Student: The target is a YdhG-like domain-containing protein from Arthrobacter, possibly just one domain of it: MAENKTQPARTDPAAFLEGVPNASRRRDGQALLALMQEVTGAPPVVWGPSMVGFGRYSYRYASGREGNALAVGFSPRSSALVLYGLTVAPEAAGLLERLGPHRTSVACLYVSSLAKVDMGVLEELIRVGYTHMTTTDFTVPPA

The starting design is a 70-residue minibinder: SFRKYLIQRNMQKIAVLLMQVMLPLSDNPKKADKIKAKYEKRLKKHGYGNIPVLKKIIAELQKILEKLHQ

Folding the sequences together gives this model.
Amino acid sequence: MAENKTQPARTDPAAFLEGVPNASRRRDGQALLALMQEVTGAPPVVWGPSMVGFGRYSYRYASGREGNALAVGFSPRSSALVLYGLTVAPEAAGLLERLGPHRTSVACLYVSSLAKVDMGVLEELIRVGYTHMTTTDFTVPPA
Amino acid sequence: SFRKYLIQRNMQKIAVLLMQVMLPLSDNPKKADKIKAKYEKRLKKHGYGNIPVLKKIIAELQKILEKLHQ
């Protein structure tokens, strides 16, 4: 199977987060690093220039080749924290209703600050998201 | 209902595929955002309940990902 371009970077995740210029975003990123590592039990890995991921899931290209991607993670963006893998599990909808201020897209959860959200609900979102992303076979074609 | 189950399964696959687009384009976020916006807009326009459209989007995203890795 050919090597794909979605390989994790060698950047130290803690060092990456220390470099985030905005102090509030940096502290929130550091809090997410600790929380996601604790909940998932997976080592943090930087993906690309700005994504910190935990765990992996497998997927399949149309050709039949397989690859992998981070299971859950986050990116500290200038306007928001972007969180990945937390909106896919069936349990996520009810938890999102209780999270506090946020936006979602199909693939992403956006929060402006961790100070504004229920951290216990966020912990459960991470737990159900990680379990779903790591135990679901995404290589099976949809029905 | 079974139809709602199928919609949920197809939407979960689309969400995962869009996440997969973000990874190979992590060093080209403008291109990643363009692809993400295209398909999210198409979903909003055609409704999340149109299973044939969902399946077509899934197939297109799978081809995009394969091409990105060449």
């Amino acid at each position: 199977m050919a090597e794909n371009k979605t390989q994790p970077a060698r950047t130290d995740p803690a060092a990456f987060l220390e470099g985030v210029p905005n102090a509030s975003r940096r502290r929130d990123g550091q809090a997410l690093l600790a929380l996601m590592q604790e909940v998932t039990g997976a080592p943090p890995v930087v993906w690309g220039p700005s994504m910190v991921g935990f765990g992996r899931y497998s997927y399949r290209y149309a050709s039949g080749r397989e690859g992998n991607a981070l299971a859950v993670g986050f990116s500290p963006r200038s306007s928001a924290l972007v969180l990945y893998g937390l909106t896919v599990a069936p349990e996520a909808a009810g938890l999102l209703e209780r999270l506090g201020p946020h936006r979602t897209s199909v693939a992403c959860l956006y929060v402006s600050s961790l100070a504004k959200v229920d951290m216990g609900v966020l912990e459960e979102l991470i737990r159900v998201g990680y379990t779903h992303m790591t135990t679901t076979d995404f290589t099976v074609p949809p029905a | 209902s079974f139809r709602k189950y199928l919609i949920q399964r197809n939407m979960q696959k689309i969400a995962v595929l869009l996440m997969q687009v973000m990874l190979p384009l992590s060093d080209n976020p403008k291109k990643a955002d363009k692809i993400k916006a295209k398909y999210e807009k198409r979903l909003k326009k055609h409704g999340y309940g149109n299973i044939p459209v969902l399946k077509k989007i899934i197939a297109e995203l799978q081809k995009i990902l394969e091409k990105l890795h060449q």

How does it sit?

Tutor: Helix 1 lays V16, M19 and L23 against a largely hydrophobic target surface that includes W47, Y57, Y84 and M133. Helix 2 meets the target's S105 and V106, and helix 3 reaches its T6 and Y61. All structures and binding outcomes here are computed, not measured.

Student: What do the binder replacements K36M and H69Q do? K36 in helix 2 hydrogen-bonds to target Y110, while H69 in helix 3 touches target T6 and hydrogen-bonds to Y61.

Tutor: The pair is predicted to bind far better, and both carry forward. M36 rests on target S105, while Q69 hydrogen-bonds to T6 and the backbone of K5 and T6. Glutamine's flexible amide may suit that exposed backbone, though either replacement could be responsible.

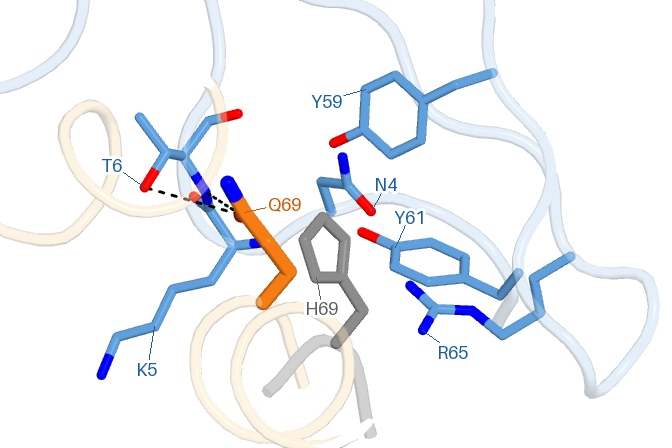
H69Q beside target N4, K5, T6 and Y61, with the old side chain gray, the new one orange and target residues blue. These views use one predicted model apiece and draw its polar contacts as dashes; the discussion ignores those that don't recur across predictions.

Student: Next come L18W and M19F in helix 1. L18 touches target V106, and M19 lies against target L70, Y84, G85 and M133.

Tutor: This variant is predicted to bind far worse than the best design so far, and no reliable placement emerges. The rigid rings may crowd a surface that accommodates leucine and flexible methionine.

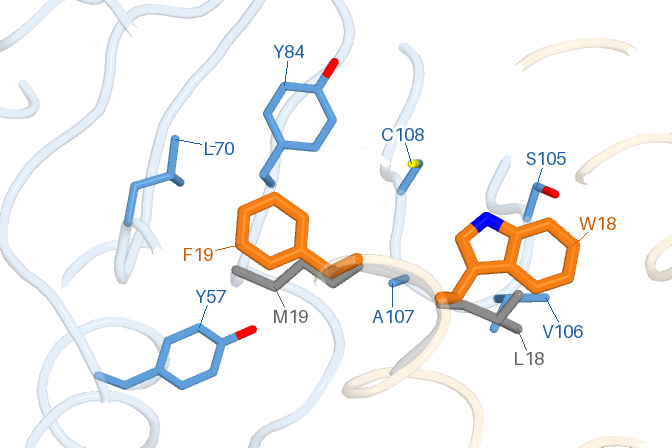
L18W and M19F near target L70, Y84 and V106.

Student: And Q12M with E40D? Q12 in helix 1 grazes target V88, P90 and H132. E40 in helix 2 sits against target S105 and V106, hydrogen-bonding to the latter's backbone.

Tutor: Far worse binding is predicted. D40 keeps those contacts, but M12 finds no steady partner and the binder shifts, separating its V16 from target Y57. Disturbed helix 1 packing may be the cost.

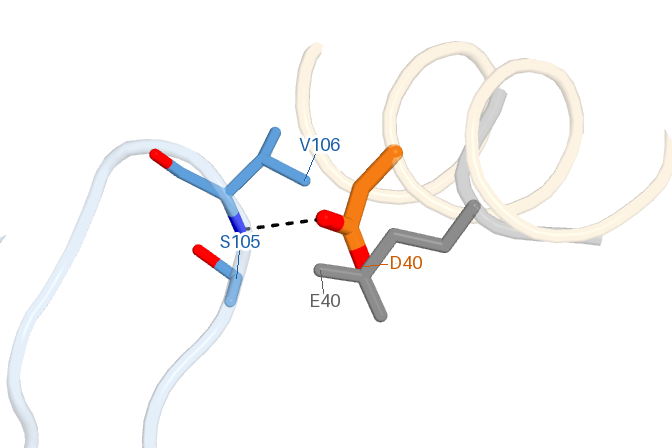
E40D beside target S105 and V106.

Student: What about L18A and Q70G? L18 leans on target V106, and the terminal Q70 only brushes target K5 and R65.

Tutor: Predicted binding is about the same, so neither is kept. A18 still reaches V106 and G70 skims R65, suggesting that neither position needs a long side chain.

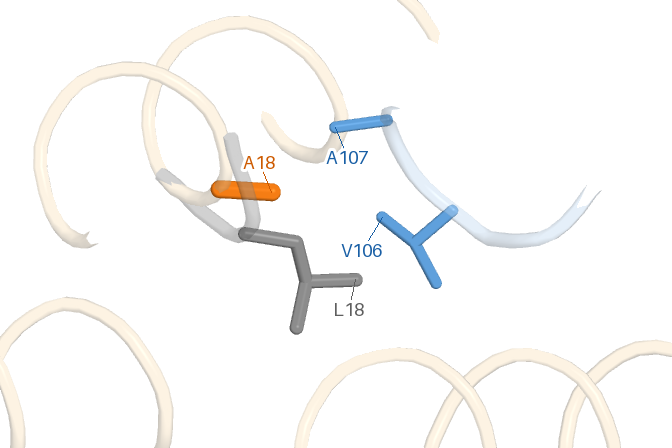
L18A beside target V106 and A107.

Student: Suppose D33G accompanies E40D. D33 in helix 2 forms a salt bridge with target R77, and E40 holds the target's V106 backbone.

Tutor: That design is predicted to bind worse. The salt bridge disappears, and the shorter D40 scarcely reaches V106. Both losses could matter, and glycine may also loosen the helix.

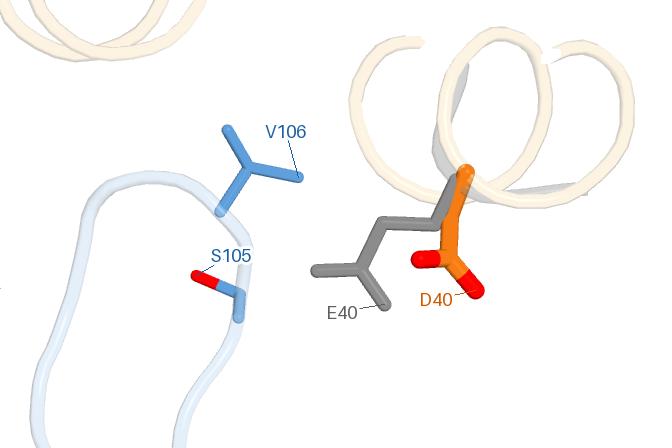
E40D with target S105 and V106.

Student: How do Q12E and K13R fare in helix 1? Q12 lightly touches target V88, P90 and H132. K13 hydrogen-bonds to the target's F138 backbone and rests on P142.

Tutor: They are predicted to bind better, and both join the best design so far. E12 settles against target V88 and hydrogen-bonds to H132. R13 bonds to the target's V140 backbone and lies along P141 and P142. A carboxylate plausibly suits histidine, while arginine offers backbone carbonyls a broad donor group.

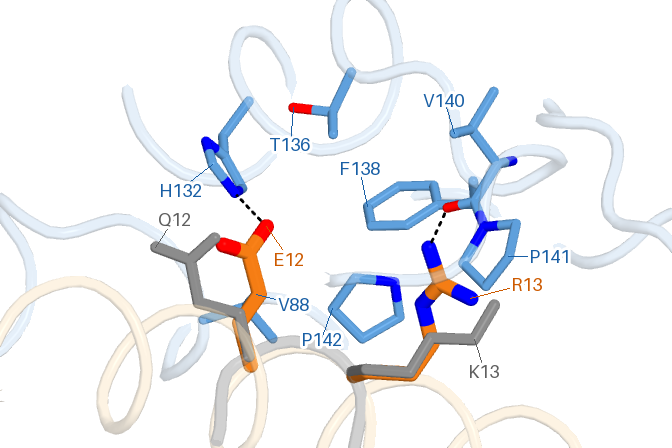
Q12E and K13R among target V88, H132, V140, P141 and P142.

Student: Then R9K and E40I? R9 in helix 1 grazes target P142, and E40 still engages target S105 and V106.

Tutor: The prediction is far worse binding. K9 grazes P142 just as arginine did, but I40 touches only S105. Isoleucine's side chain cannot hydrogen-bond to the V106 backbone, which makes it the likelier cause.

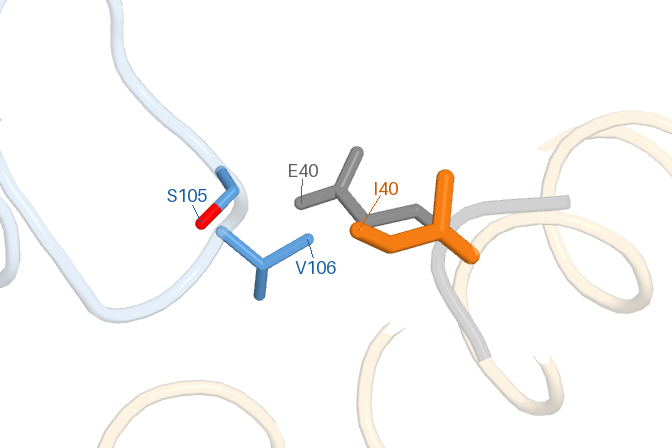
E40I beside target S105 and V106.

Student: What does L23Q do alone? L23 in helix 1 nestles among target W47, M51, A69 and L70.

Tutor: It is predicted to bind far worse, with no dependable bound arrangement. Burying a polar amide in that hydrophobic patch probably costs water contacts that nothing replaces.

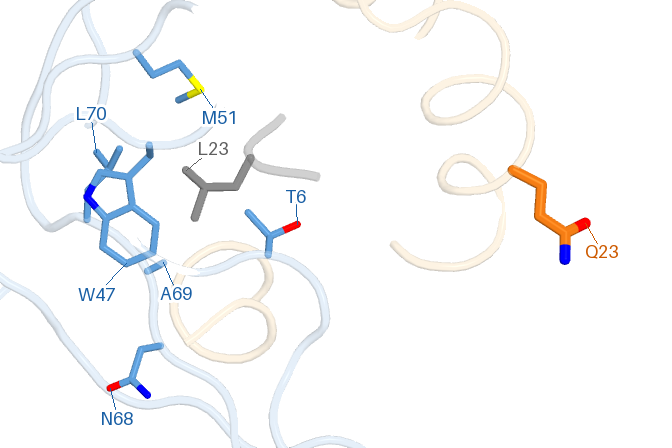
L23Q, laid onto the earlier design's pose, among target W47, M51, A69 and L70.

Student: And E40Y with Q70R? E40 has its bond to the target's V106 backbone, while Q70 just brushes target K5.

Tutor: Binding is predicted to be far worse. Y40 lies against S105 and V106 without the hydrogen bond, and R70 has no lasting contact. Packing alone seems a poor substitute for glutamate, although R70 may contribute.

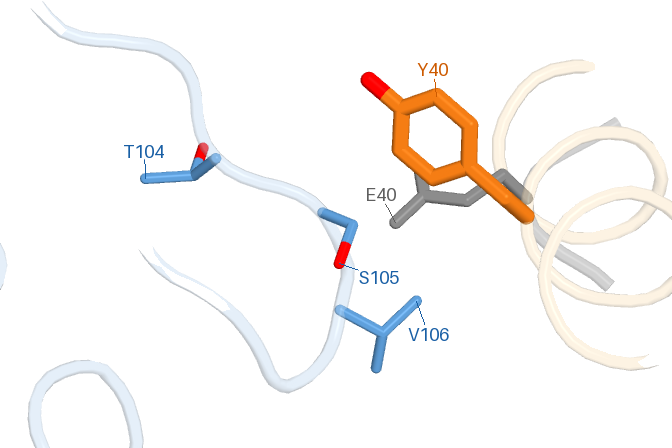
E40Y near target T104, S105 and V106.

Student: E12Q and Q69H restore two starting residues. E12 contacts target V88 and H132, and Q69 bonds to target K5 and T6. What follows?

Tutor: Together they are predicted to bind far worse. Q12 still hydrogen-bonds to H132, but H69 trades the K5 and T6 bonds for target N4 and Y61. This suggests that the backbone grip, the charge at position 12, or both are valuable.

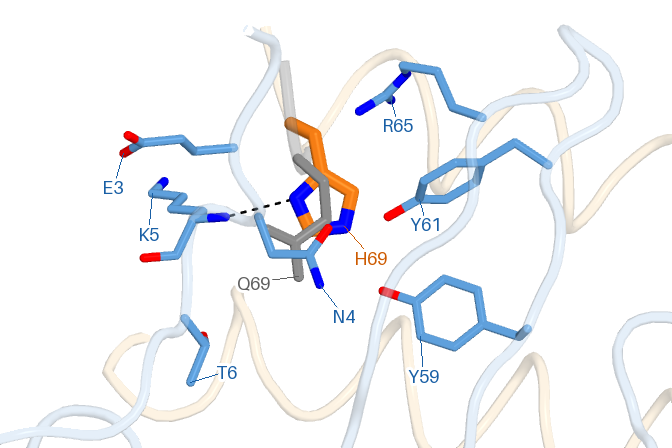
Q69H near target N4, K5, T6 and Y61.

Student: What about R13L? R13 bonds to the target's V140 backbone and lies on P141 and P142.

Tutor: Leucine is predicted to bind worse. It touches target F138 and V140 but has no side-chain donor. Lysine and arginine both bonded to this loop's backbone, so that ability probably helps.

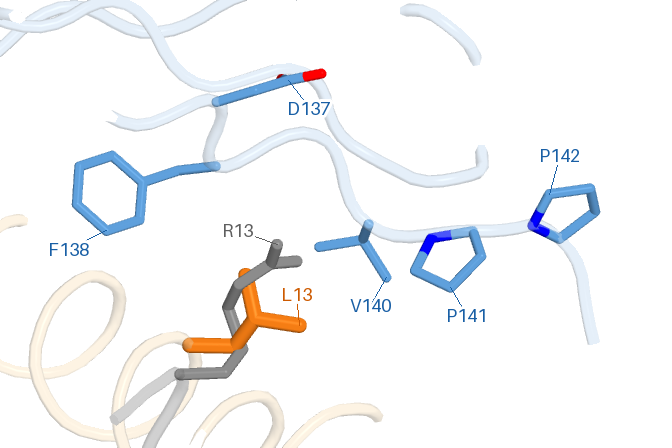
R13L beside target F138, V140, P141 and P142.

Student: Next are L18N and S26E. L18 touches target V106, and S26, in the loop after helix 1, touches target M51.

Tutor: Far worse binding is predicted for this step. N18 stays on V106 and E26 adds hydrogen bonds to target S50, yet the binder's D33 loses its salt bridge to R77. Asparagine may suit valine poorly, or E26 may displace its neighbours.

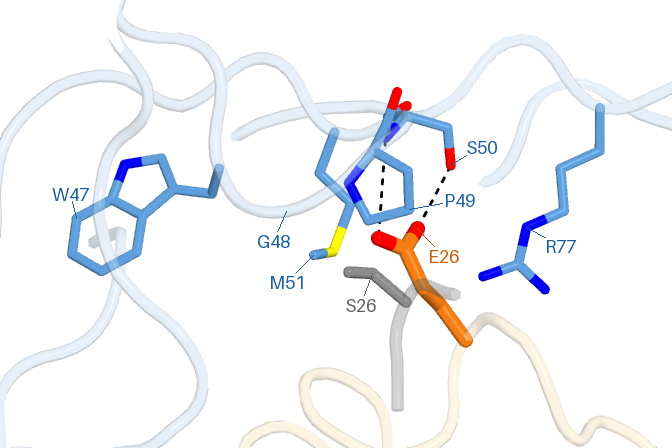
S26E near target P49, S50, M51 and R77.

Student: And P24V? P24 in helix 1 hardly touches target T6.

Tutor: Valine is predicted to bind better and is carried forward. It only skims target N4 and T6, so direct contact explains little. Elsewhere, binder Q8 gains target P90, and binder Q62 gains Y61 and A62. Replacing proline restores a backbone NH, which may let the helix seat differently.

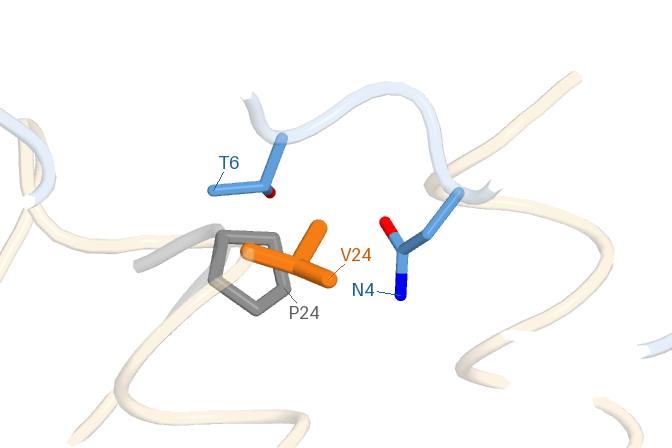
P24V beside target N4 and T6.

Student: How about L43M? L43 in helix 2 grazes target V106.

Tutor: Predicted binding is essentially unchanged, so leucine stays. M43 makes fuller contact with V106, but extra packing at this edge apparently adds little.

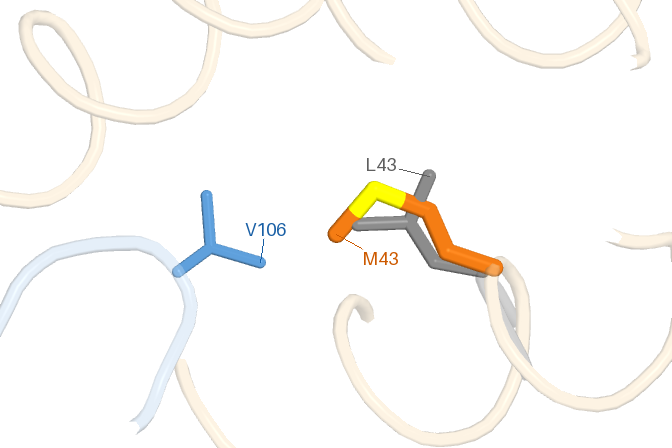
L43M beside target V106.

Student: What of A15I and L17V in helix 1? A15 rests on target V106, and L17 on target Y61.

Tutor: They are predicted to bind worse. I15 touches V106 and A107, while the shorter V17 loses Y61 and binder M11 leaves V106. Crowding, lost reach or the weaker helix preference of beta-branched residues could each contribute.

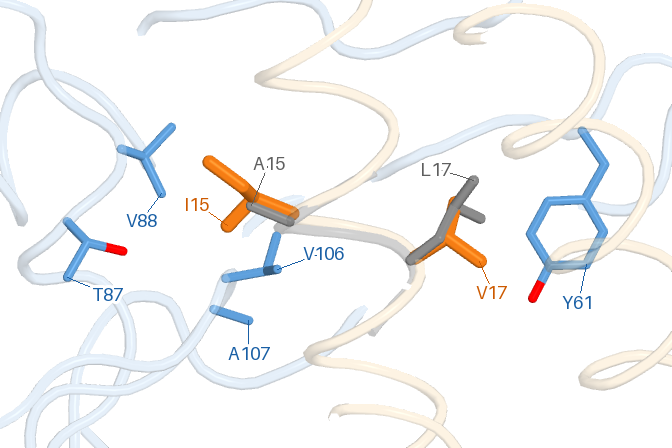
A15I and L17V near target Y61, V106 and A107.

Student: And L65Y with L68G in helix 3? L65 lies against target Y61, and L68 brushes target K5.

Tutor: The prediction is worse binding. Y65 still meets Y61 and G68 remains marginally near K5, so their contacts do not explain it. Glycine may weaken the helix.

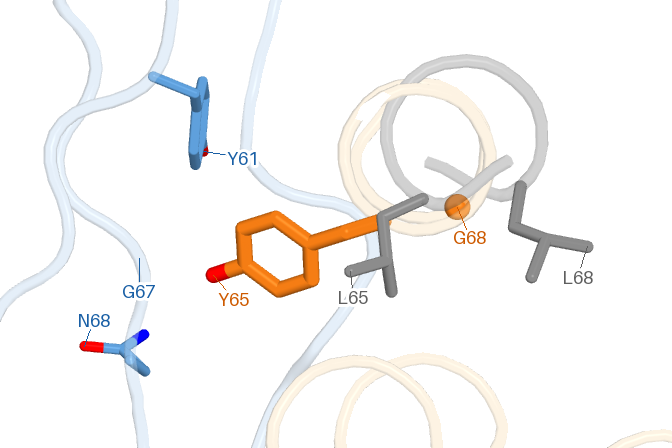
L65Y and L68G near target Y61, G67 and N68.

Student: Which design is best overall?

Tutor: The one carrying Q12E, K13R, P24V, K36M and H69Q. It is predicted to bind far better than the start, with a confidently modelled interface: SFRKYLIQRNMERIAVLLMQVMLVLSDNPKKADKIMAKYEKRLKKHGYGNIPVLKKIIAELQKILEKLQQ

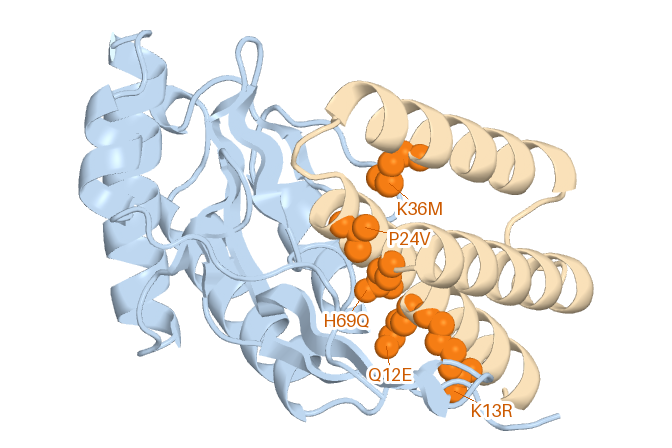
The final complex, with the target pale blue, the binder pale orange and side chains that differ from the start as orange spheres.

Student: So what does this target want from a binder?

Tutor: The predictions favor a hydrophobic helix 1 face, with L23 against target W47 and M51, and V16 and flexible M19 near target Y57, Y84 and M133. Around it, they favor reaching polar partners: E12 for target H132, R13 for the backbone around V140, D33 for R77, E40 for the V106 backbone and Q69 for the N4–K5 segment. Valine is preferred to proline at binder position 24.

They argue against a polar residue at binder position 23 or leucine at 13. With less certainty, since these replacements came in pairs, they also disfavor replacing E40, adding aromatic bulk at 18 and 19, and putting glycine in the helices.